# Designing a minibinder against the putative phosphatase YhcW

The target was the putative phosphatase YhcW.

Target sequence: MIKALIFDFDGLILDTETHEYEVLQEIFEEHGSVLPLSVWGKVIGTAAGFRPFEYLEEQIGKKLNHEELTQLRRERFAKRMESEKARPGVEAYLNAAKDLGLKIGLASSSDYKWVSGHLKQIGLFDDFEVIQTADDVEEVKPNPELYLLAAKNLGVSPAECLAFEDSVNGSIAAKRAGMKCVIVPNKVTGTLMFEDYDHRLESMAEMELALLLDHLNSQN

Starting minibinder: QDFEDFDYLSVDFSDEEERLELILSFAYNFADDEAFEEFVDSDEFEDLEDIEAKFEYLFANLADYLDEDIQQRLINAYARFLHYEEEEEERQ

In silico complex, binder last:
Amino acid sequence: MIKALIFDFDGLILDTETHEYEVLQEIFEEHGSVLPLSVWGKVIGTAAGFRPFEYLEEQIGKKLNHEELTQLRRERFAKRMESEKARPGVEAYLNAAKDLGLKIGLASSSDYKWVSGHLKQIGLFDDFEVIQTADDVEEVKPNPELYLLAAKNLGVSPAECLAFEDSVNGSIAAKRAGMKCVIVPNKVTGTLMFEDYDHRLESMAEMELALLLDHLNSQN
Amino acid sequence: QDFEDFDYLSVDFSDEEERLELILSFAYNFADDEAFEEFVDSDEFEDLEDIEAKFEYLFANLADYLDEDIQQRLINAYARFLHYEEEEEERQ
């Protein structure tokens, strides 16, 4: 029986992934180049540090000021985040989890400052009993350590957890931890092939949490 | 050999196995030979059925074998292969 929900952050609660891509694509277009969404999705899914401005220089045959472009990228991203809210259905799921007496945790490959800062900005920080981040582990997703630590600190077994993920690495991490996993891809991660998950939603607004839990129980 | 000296125009971009072999060949020139050979020969890598899965697994593990700058050059080559493939599919 599910006793806890454990949420990813980037791309799931807050759609940072789509904004990161769109800012980068805007910069590419301004330099007469293109970074297709499908290419971006694959290189960020496999790479340990794709450097887009070095790639852009190769495509256009010109040297660029990477410090200026990095600053521009940060400024445009921050501007987009000023008005951004949690993805549709996230708040409803958090409220439904409380009504059902479920524990609520978060497991993120990002650092604590990033996660806590954005959660506070959108008013959801206090909804999470446990927040596990890159700061807490030796290896991030697809290593299951983040999910295992979150379950431990919530006082539940991994088999009693339902993870929500938007990414291939995240779904792998959750399944390696022994959890049920619902994927909710975003614009960027929707281009990817997911291999191991229990159910797919296009949005958390698509299905009420109680119905989702009943559906997952009927699959056993 | 310097990755920039390699002739990309001779590569058959329609053949995913040739693209993988290109990337592996360059990695061998710059990696710790014994450790990288063990990685390439491992069941975890060899048993991946899909060439794209092999690329993903390779790039997730390159940090153990290659300097960061060489990793970036290989990732950029992979991005170019993907971009070229997408343009060819659009033209049919």
């Amino acid at each position: 029986m599910i006793k806890a929900l454990i949420f990813d952050f980037d791309g799931l609660i807050l759609d940072t992934e789509t904004h990161e891509y769109e800012v980068l694509q805007e910069i590419f277009e301004e330099h007469g180049s293109v970074l297709p969404l499908s290419v971006w999705g694959k290189v960020i899914g496999t790479a340990a540090g794709f450097r887009p401005f070095e790639y852009l220089e190769e495509q256009i045959g010109k040297k660029l000021n990477h410090e200026e472009l990095t600053q521009l990228r940060r400024e445009r991203f921050a501007k987009r985040m000023e008005s951004e809210k949690a993805r549709p259905g996230v708040e409803a799921y958090l409220n439904a989890a409380k009504d059902l007496g479920l524990k609520i945790g978060l497991a993120s490959s990002s650092d604590y400052k990033w996660v806590s800062g954005h959660l506070k900005q959108i008013g959801l920080f206090d909804d999470f009993e446990v927040i596990q981040t890159a700061d807490d582990v030796e290896e991030v997703k697809p290593n299951p350590e983040l999910y295992l630590l979150a379950a431990k600190n919530l006082g539940v077994s991994p088999a009693e957890c339902l993870a929500f993920e938007d990414s291939v690495n995240g779904s792998i991490a959750a399944k390696r931890a022994g959890m049920k996993c619902v994927i909710v891809p975003n614009k960027v991660t929707g281009t990817l092939m997911f291999e191991d998950y229990d159910h797919r939603l296009e949005s958390m607004a698509e299905m009420e949490l109680a119905l989702l839990l009943d559906h997952l129980n009927s699959q056993n | 050999q310097d990755f920039e000296d390699f002739d990309y125009l001779s590569v058959d971009f329609s053949d995913e196995e040739e693209r993988l072999e290109l990337i592996l060949s360059f990695a061998y020139n710059f990696a710790d030979d014994e450790a990288f050979e063990e990685f390439v020969d491992s069941d975890e890598f060899e048993d991946l059925e899909d060439i794209e899965a092999k690329f993903e697994y390779l790039f997730a593990n390159l940090a153990d074998y290659l300097d960061e700058d060489i990793q970036q050059r290989l990732i950029n080559a992979y991005a170019r292969f993907l971009h070229y493939e997408e343009e060819e599919e659009e033209r049919q």

Every structure and binding effect here was computed rather than measured, so experiments might tell a different story.

## 1. Gln72→Ile

We began in the binder's fifth helix, with Gln72→Ile. The starting design had no reliable placement on the target, so the glutamine had no known partner.

Grafting this swap onto the working design loosened its predicted grip. The mutant found no reliable placement either. Isoleucine branches close to the backbone and favors helices less than glutamine does, but no contacts were available to explain the result.

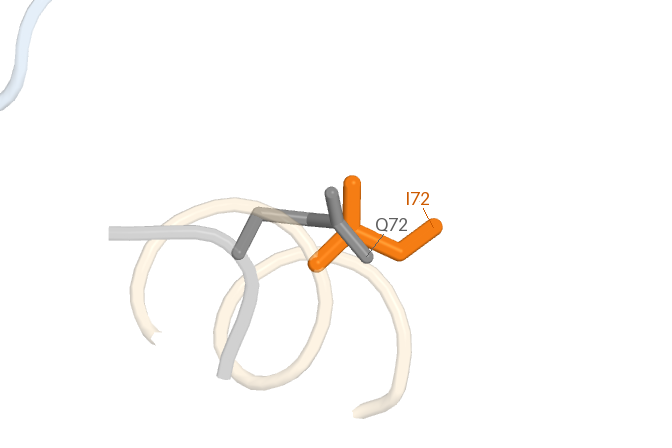
Gln72→Ile, with the old binder laid onto the new pose and no target residue near enough to draw; close-ups show old side chains in gray, new ones in orange and target residues in blue. Only one of the repeated predictions is pictured each time, with dashes for its possible hydrogen bonds; the discussion ignores those that don't recur across predictions.

## 2. Gln72→Leu

The same unplaced glutamine next became leucine, a greasy residue that sits comfortably in helices.

The thing to know about Gln72→Leu is that it weakened the modelled interaction. Docking remained uncertain, and since leucine lost too, isoleucine's branching was probably not the whole story.

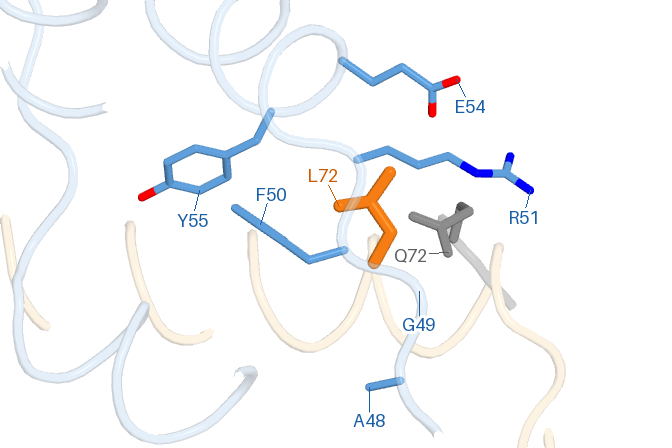
Gln72→Leu, with target residues Ala48, Gly49, Phe50, Arg51, Glu54 and Tyr55.

## 3. Gln72→Glu

Gln72→Glu kept the shape of that binder side chain while replacing its neutral amide with a negative charge.

There was reason to expect weaker binding from this mutant, which also lacked a trustworthy pose. All three replacements had removed a side-chain hydrogen-bond donor, a possible common cause, though only a guess. Glutamine stayed.

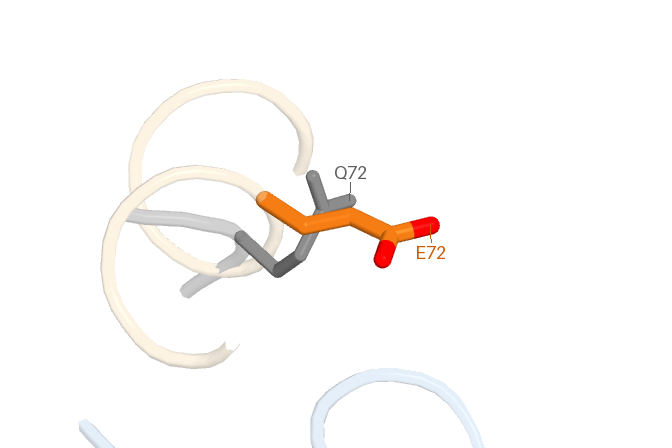
Gln72→Glu, with the old binder laid onto the new pose and no target residue within drawing range.

## 4. Glu52→Lys, Ile75→Trp and His83→Asn

Here Glu52→Lys reversed a charge in the binder's fourth helix, while Ile75→Trp added bulk and His83→Asn removed a ring in the fifth. None of the old residues had established contacts.

With these swaps, the binder's predicted hold loosened. No dependable interface appeared, and we could not assign the loss to any one change.

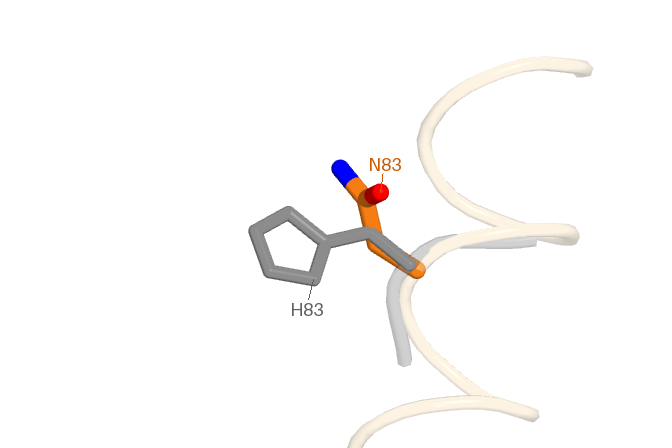
His83→Asn, with the old binder laid onto the new pose and no target residue nearby.

## 5. Phe59→Lys, Ala60→Pro and Arg80→His

This mutant combined Phe59→Lys and Ala60→Pro in the binder's fourth helix with Arg80→His in the fifth, again at positions with no known partners.

Against the working design, it lost on predicted affinity, and its placement was still in doubt. Proline cannot donate a backbone hydrogen bond and may have disturbed the helix, though it was not tested alone.

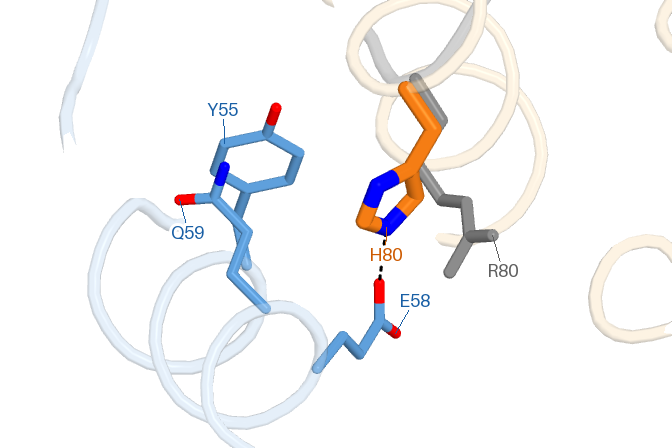
Arg80→His, with target residues Tyr55, Glu58 and Gln59.

## 6. Glu56→Met, Ile75→Lys and Leu82→Ile

Next came Glu56→Met in the binder's fourth helix, with Ile75→Lys and Leu82→Ile in the fifth. What the original residues touched was unknown.

Adding this trio loosened the computed grip. One charge had been removed and another put in place of a hydrophobic side chain, but without a credible complex the cause stayed open.

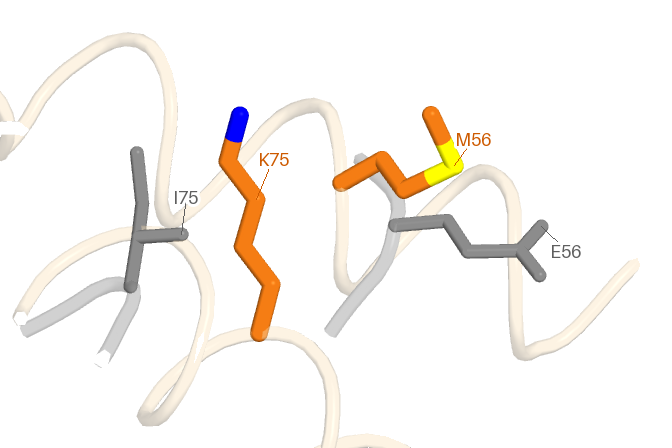
Ile75→Lys and Glu56→Met, with the old binder laid onto the new pose and no target residue close enough to show.

## 7. Ala79→Tyr, His83→Met and Glu86→Asp

Ala79→Tyr, His83→Met and Glu86→Asp ran along one face of the binder's fifth helix, which had no defined contacts.

What mattered about this set was that it weakened the predicted interaction. The model again failed to settle on a pose. Tyrosine needs far more room than alanine, but we had no evidence that crowding was responsible.

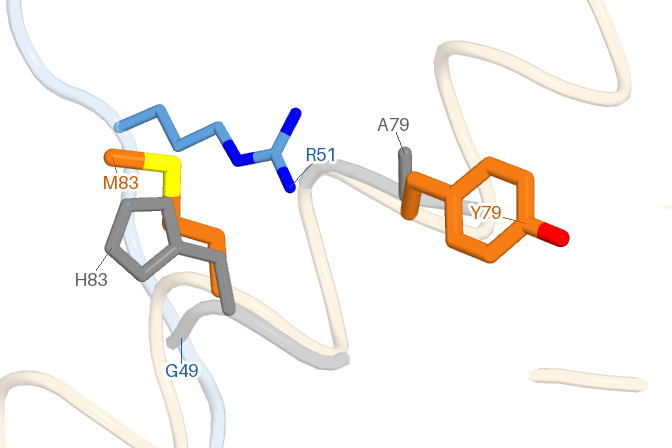
His83→Met and Ala79→Tyr, with the old binder laid onto the new pose, beside target residues Gly49 and Arg51.

## 8. Ala60→Ser, Glu68→Asp and Ala79→Glu

Ala60→Ser in the binder's fourth helix came with Glu68→Asp and Ala79→Glu in the fifth. These positions, too, had no assigned partners.

The calculations gave reason to expect weaker binding, and offered no firm pose to explain it. Serine and aspartate are poorer helix formers than the residues they replaced, which may have contributed. The starting sequence remained the working design.

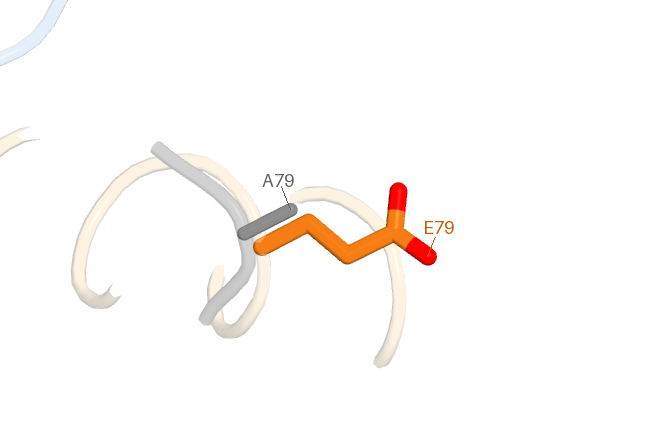
Ala79→Glu, with the old binder laid onto the new pose and no target residue in range.

## 9. Asn76→Phe

Asn76→Phe put an aromatic ring in the binder's fifth helix, where a small polar residue had no established contact.

With this swap, the predicted hold tightened dramatically, and a well-defined complex emerged. The ring nestled against the target's Phe50, Arg51, Glu54, Tyr55 and Glu58, where a loop meets a helix. Two of those residues are aromatic, and the charged ones have hydrocarbon stems that a ring can lie against. Phenylalanine probably supplied an anchor that asparagine was too small and polar to provide. This became the working design.

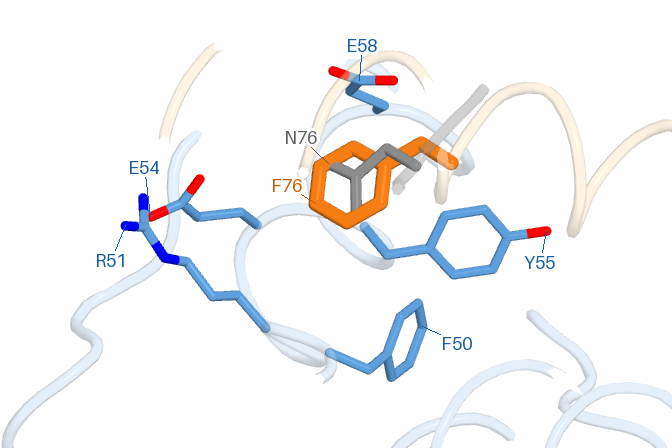
Asn76→Phe, with target residues Phe50, Arg51, Glu54, Tyr55 and Glu58.

## 10. Tyr78→Phe

Tyr78→Phe removed a single hydroxyl from the binder's fifth helix. The tyrosine only grazed the target's Lys42.

Against the working design, this mutant lost heavily on predicted affinity, and the pose became unreliable again. So light a contact did not explain so large a drop. The hydroxyl may have helped the binder's own structure, or the docking may simply have been fragile. We kept tyrosine.

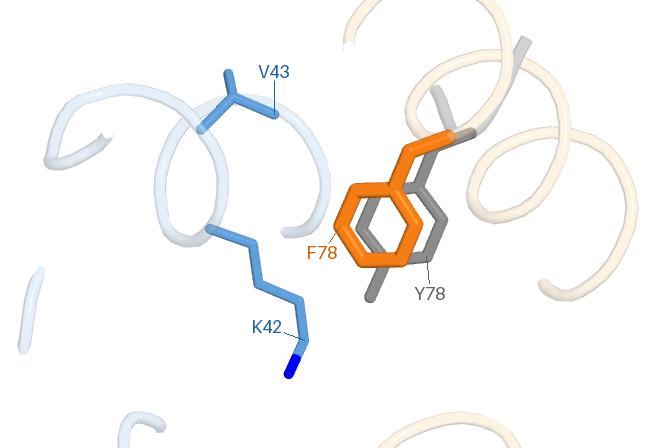
Tyr78→Phe, with target residues Lys42 and Val43.

## 11. His83→Met

His83→Met now appeared on its own. The binder's histidine, late in the fifth helix, rested against Val34 and Pro36 in a target loop.

Grafting it onto the working design left the modelled grip about the same. Methionine kept the target's Pro36 and exchanged Val34 for Val39. Elsewhere, binder Tyr8 gained a hydrogen bond to target Glu58, while binder Phe76 and Arg80 lost their packing against target Arg51 and Tyr55, respectively. The gains and losses apparently balanced, and the swap was not carried forward.

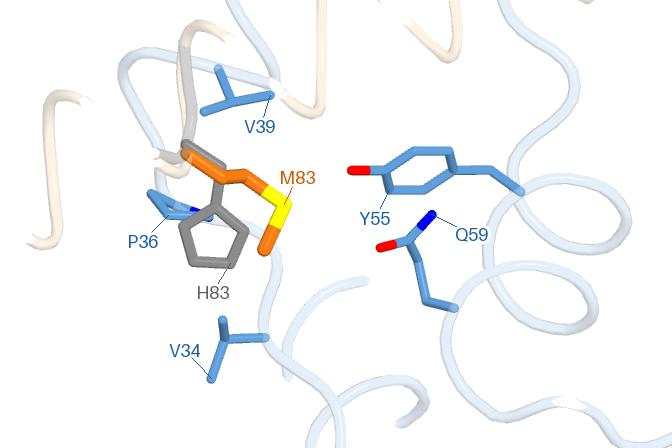
His83→Met, with target residues Val34, Pro36, Val39, Tyr55 and Gln59.

## 12. Arg19→Val, Phe59→Leu and Arg73→Lys

These swaps were Arg19→Val in the binder's first helix, Phe59→Leu in the fourth and Arg73→Lys in the fifth. Arg19 had no lasting contact with the target, Phe59 leaned on target Thr46, and Arg73 formed a salt bridge with target Glu58.

The point about this combination is that it strengthened the predicted interaction. Valine made no steady contact either, leucine still met Thr46, and lysine preserved the salt bridge.

The contacts changed elsewhere. Tyr8, in a binder loop, gained hydrogen bonds to target Glu58 and Gln59, and binder Tyr78 settled against target Lys42. Binder Arg80 gave up its packing on target Tyr55 and its salt bridge to Glu58. The binder may have seated itself better overall, but no single swap could take the credit. All three entered the working design.

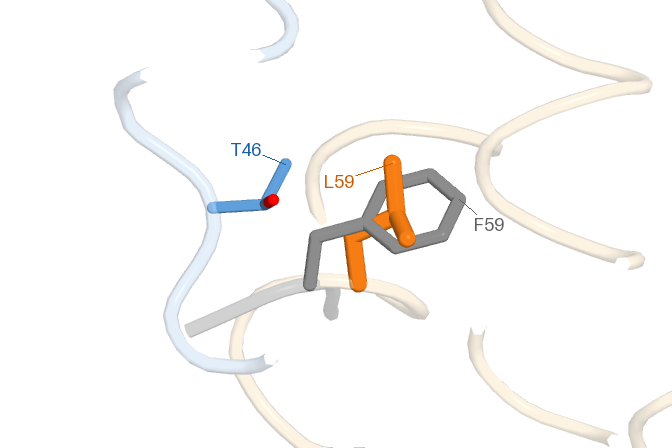
Phe59→Leu, with target residue Thr46.

## 13. Tyr8→Ser, Asp69→Ala and Tyr78→Asp

Now Tyr8→Ser shortened the binder loop residue that hydrogen-bonded to target Glu58 and Gln59. In the fifth helix, Asp69→Ala replaced a salt-bridge partner of target Arg51, and Tyr78→Asp replaced the ring lying against target Lys42.

There was reason to expect much weaker binding, and the model could no longer place the binder with confidence. Serine probably lacked the reach, alanine had no charge, and aspartate offered little packing surface, even beside a lysine. Their separate costs were unknown, and the mutant was set aside.

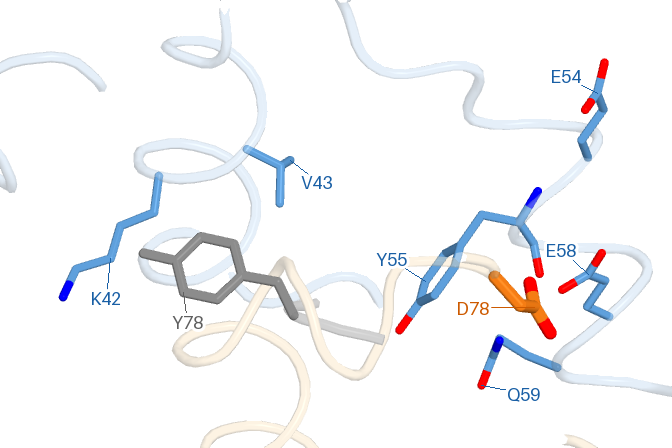
Tyr78→Asp, with the mutant laid onto the earlier pose, among target residues Lys42, Val43, Glu54, Tyr55, Glu58 and Gln59.

## 14. Glu68→Tyr, Phe76→Met and His83→Met

Glu68→Tyr, Phe76→Met and His83→Met all lay in the binder's fifth helix. Glu68 packed against target Arg51 and formed a salt bridge with it, Phe76 occupied the patch between target Phe50 and Tyr55, and His83 touched target Pro36.

With these swaps, the computed hold loosened. Tyr68 offered Arg51 only a hydrogen bond. Met76 kept the target's Glu54, Tyr55 and Glu58 but lost Phe50 and Arg51, while Met83 touched Val34 and Pro36. Binder Asp69 also lost its bridge to Arg51, Tyr8 its bond to target Gln59, and Gln71 its contact with target Ala48. New packing from the binder's fourth helix onto target Lys42, Thr46 and Ala47 evidently did not compensate.

Because His83→Met alone had been about neutral in an earlier background, the other two swaps were the likelier causes. The working design stood.

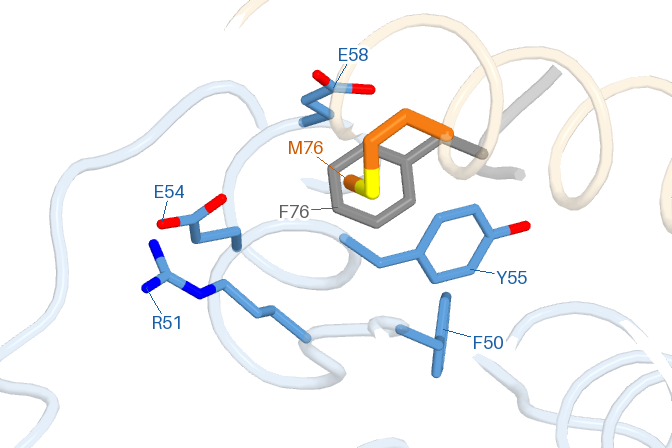
Phe76→Met, with target residues Phe50, Arg51, Glu54, Tyr55 and Glu58.

## 15. Leu82→Asp

Leu82→Asp introduced a negative charge in the binder's fifth helix, where leucine packed against Val39 and Lys42 of a target helix.

Against the working design, this mutant lost badly on predicted affinity and had no dependable pose. A nearby lysine might seem to invite an acid, but leucine was probably serving as a greasy surface for the valine and the lysine's stem. Aspartate is short, costly to bury and a poor helix former. Leucine stayed.

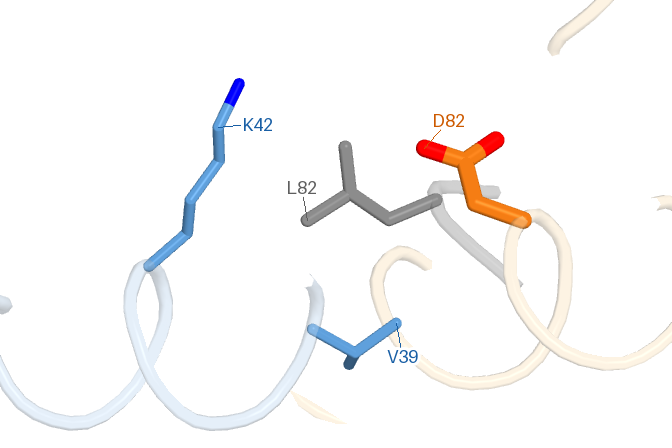
Leu82→Asp, with the mutant laid onto the earlier pose, beside target residues Val39 and Lys42.

## What this target wants from a binder

The best design was mutant 12, carrying Asn76→Phe together with Arg19→Val, Phe59→Leu and Arg73→Lys. It had a confidently modelled interface and was predicted to bind far better than the start.

Final minibinder: QDFEDFDYLSVDFSDEEEVLELILSFAYNFADDEAFEEFVDSDEFEDLEDIEAKFEYLLANLADYLDEDIQQKLIFAYARFLHYEEEEEERQ

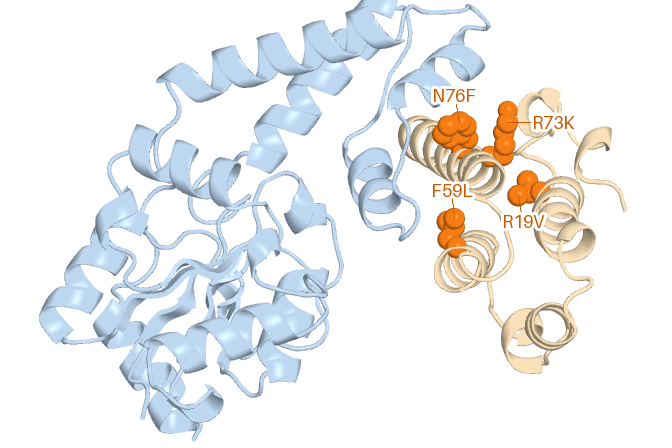
The whole final complex, with the target in pale blue, the binder in pale orange and the side chains that differ from the start as orange spheres.

The predictions favored an interface carried by the binder's fifth helix, above all by phenylalanine at position 76 against the target's Phe50 and Tyr55 patch. Nonpolar binder residues extended that core: Ile75 met target Val43, Thr46 and Phe50, Ala79 met Tyr55, Leu82 met Val39 and Lys42, and Leu59 met Thr46. Binder position 78 favored tyrosine, while position 83 accepted histidine or methionine beside target Pro36.

Around the core, the favored design matched charges, pairing binder Glu68 and Asp69 with target Arg51, binder Lys73 with target Glu58, and binder Glu52 with target Lys42. Binder Gln72 hydrogen-bonded to the backbone of target Gly49 and Arg51, and binder Tyr8 reached target Glu58 and Gln59. These roles rested mainly on modelled contacts, since most were never tested singly in a settled pose.

The predictions argued most clearly against a small polar residue like asparagine at binder position 76, aspartate at 82 and removing the hydroxyl at 78. More tentatively, they discouraged replacing the binder's Gln72 or stripping away the acids facing the target's Arg51.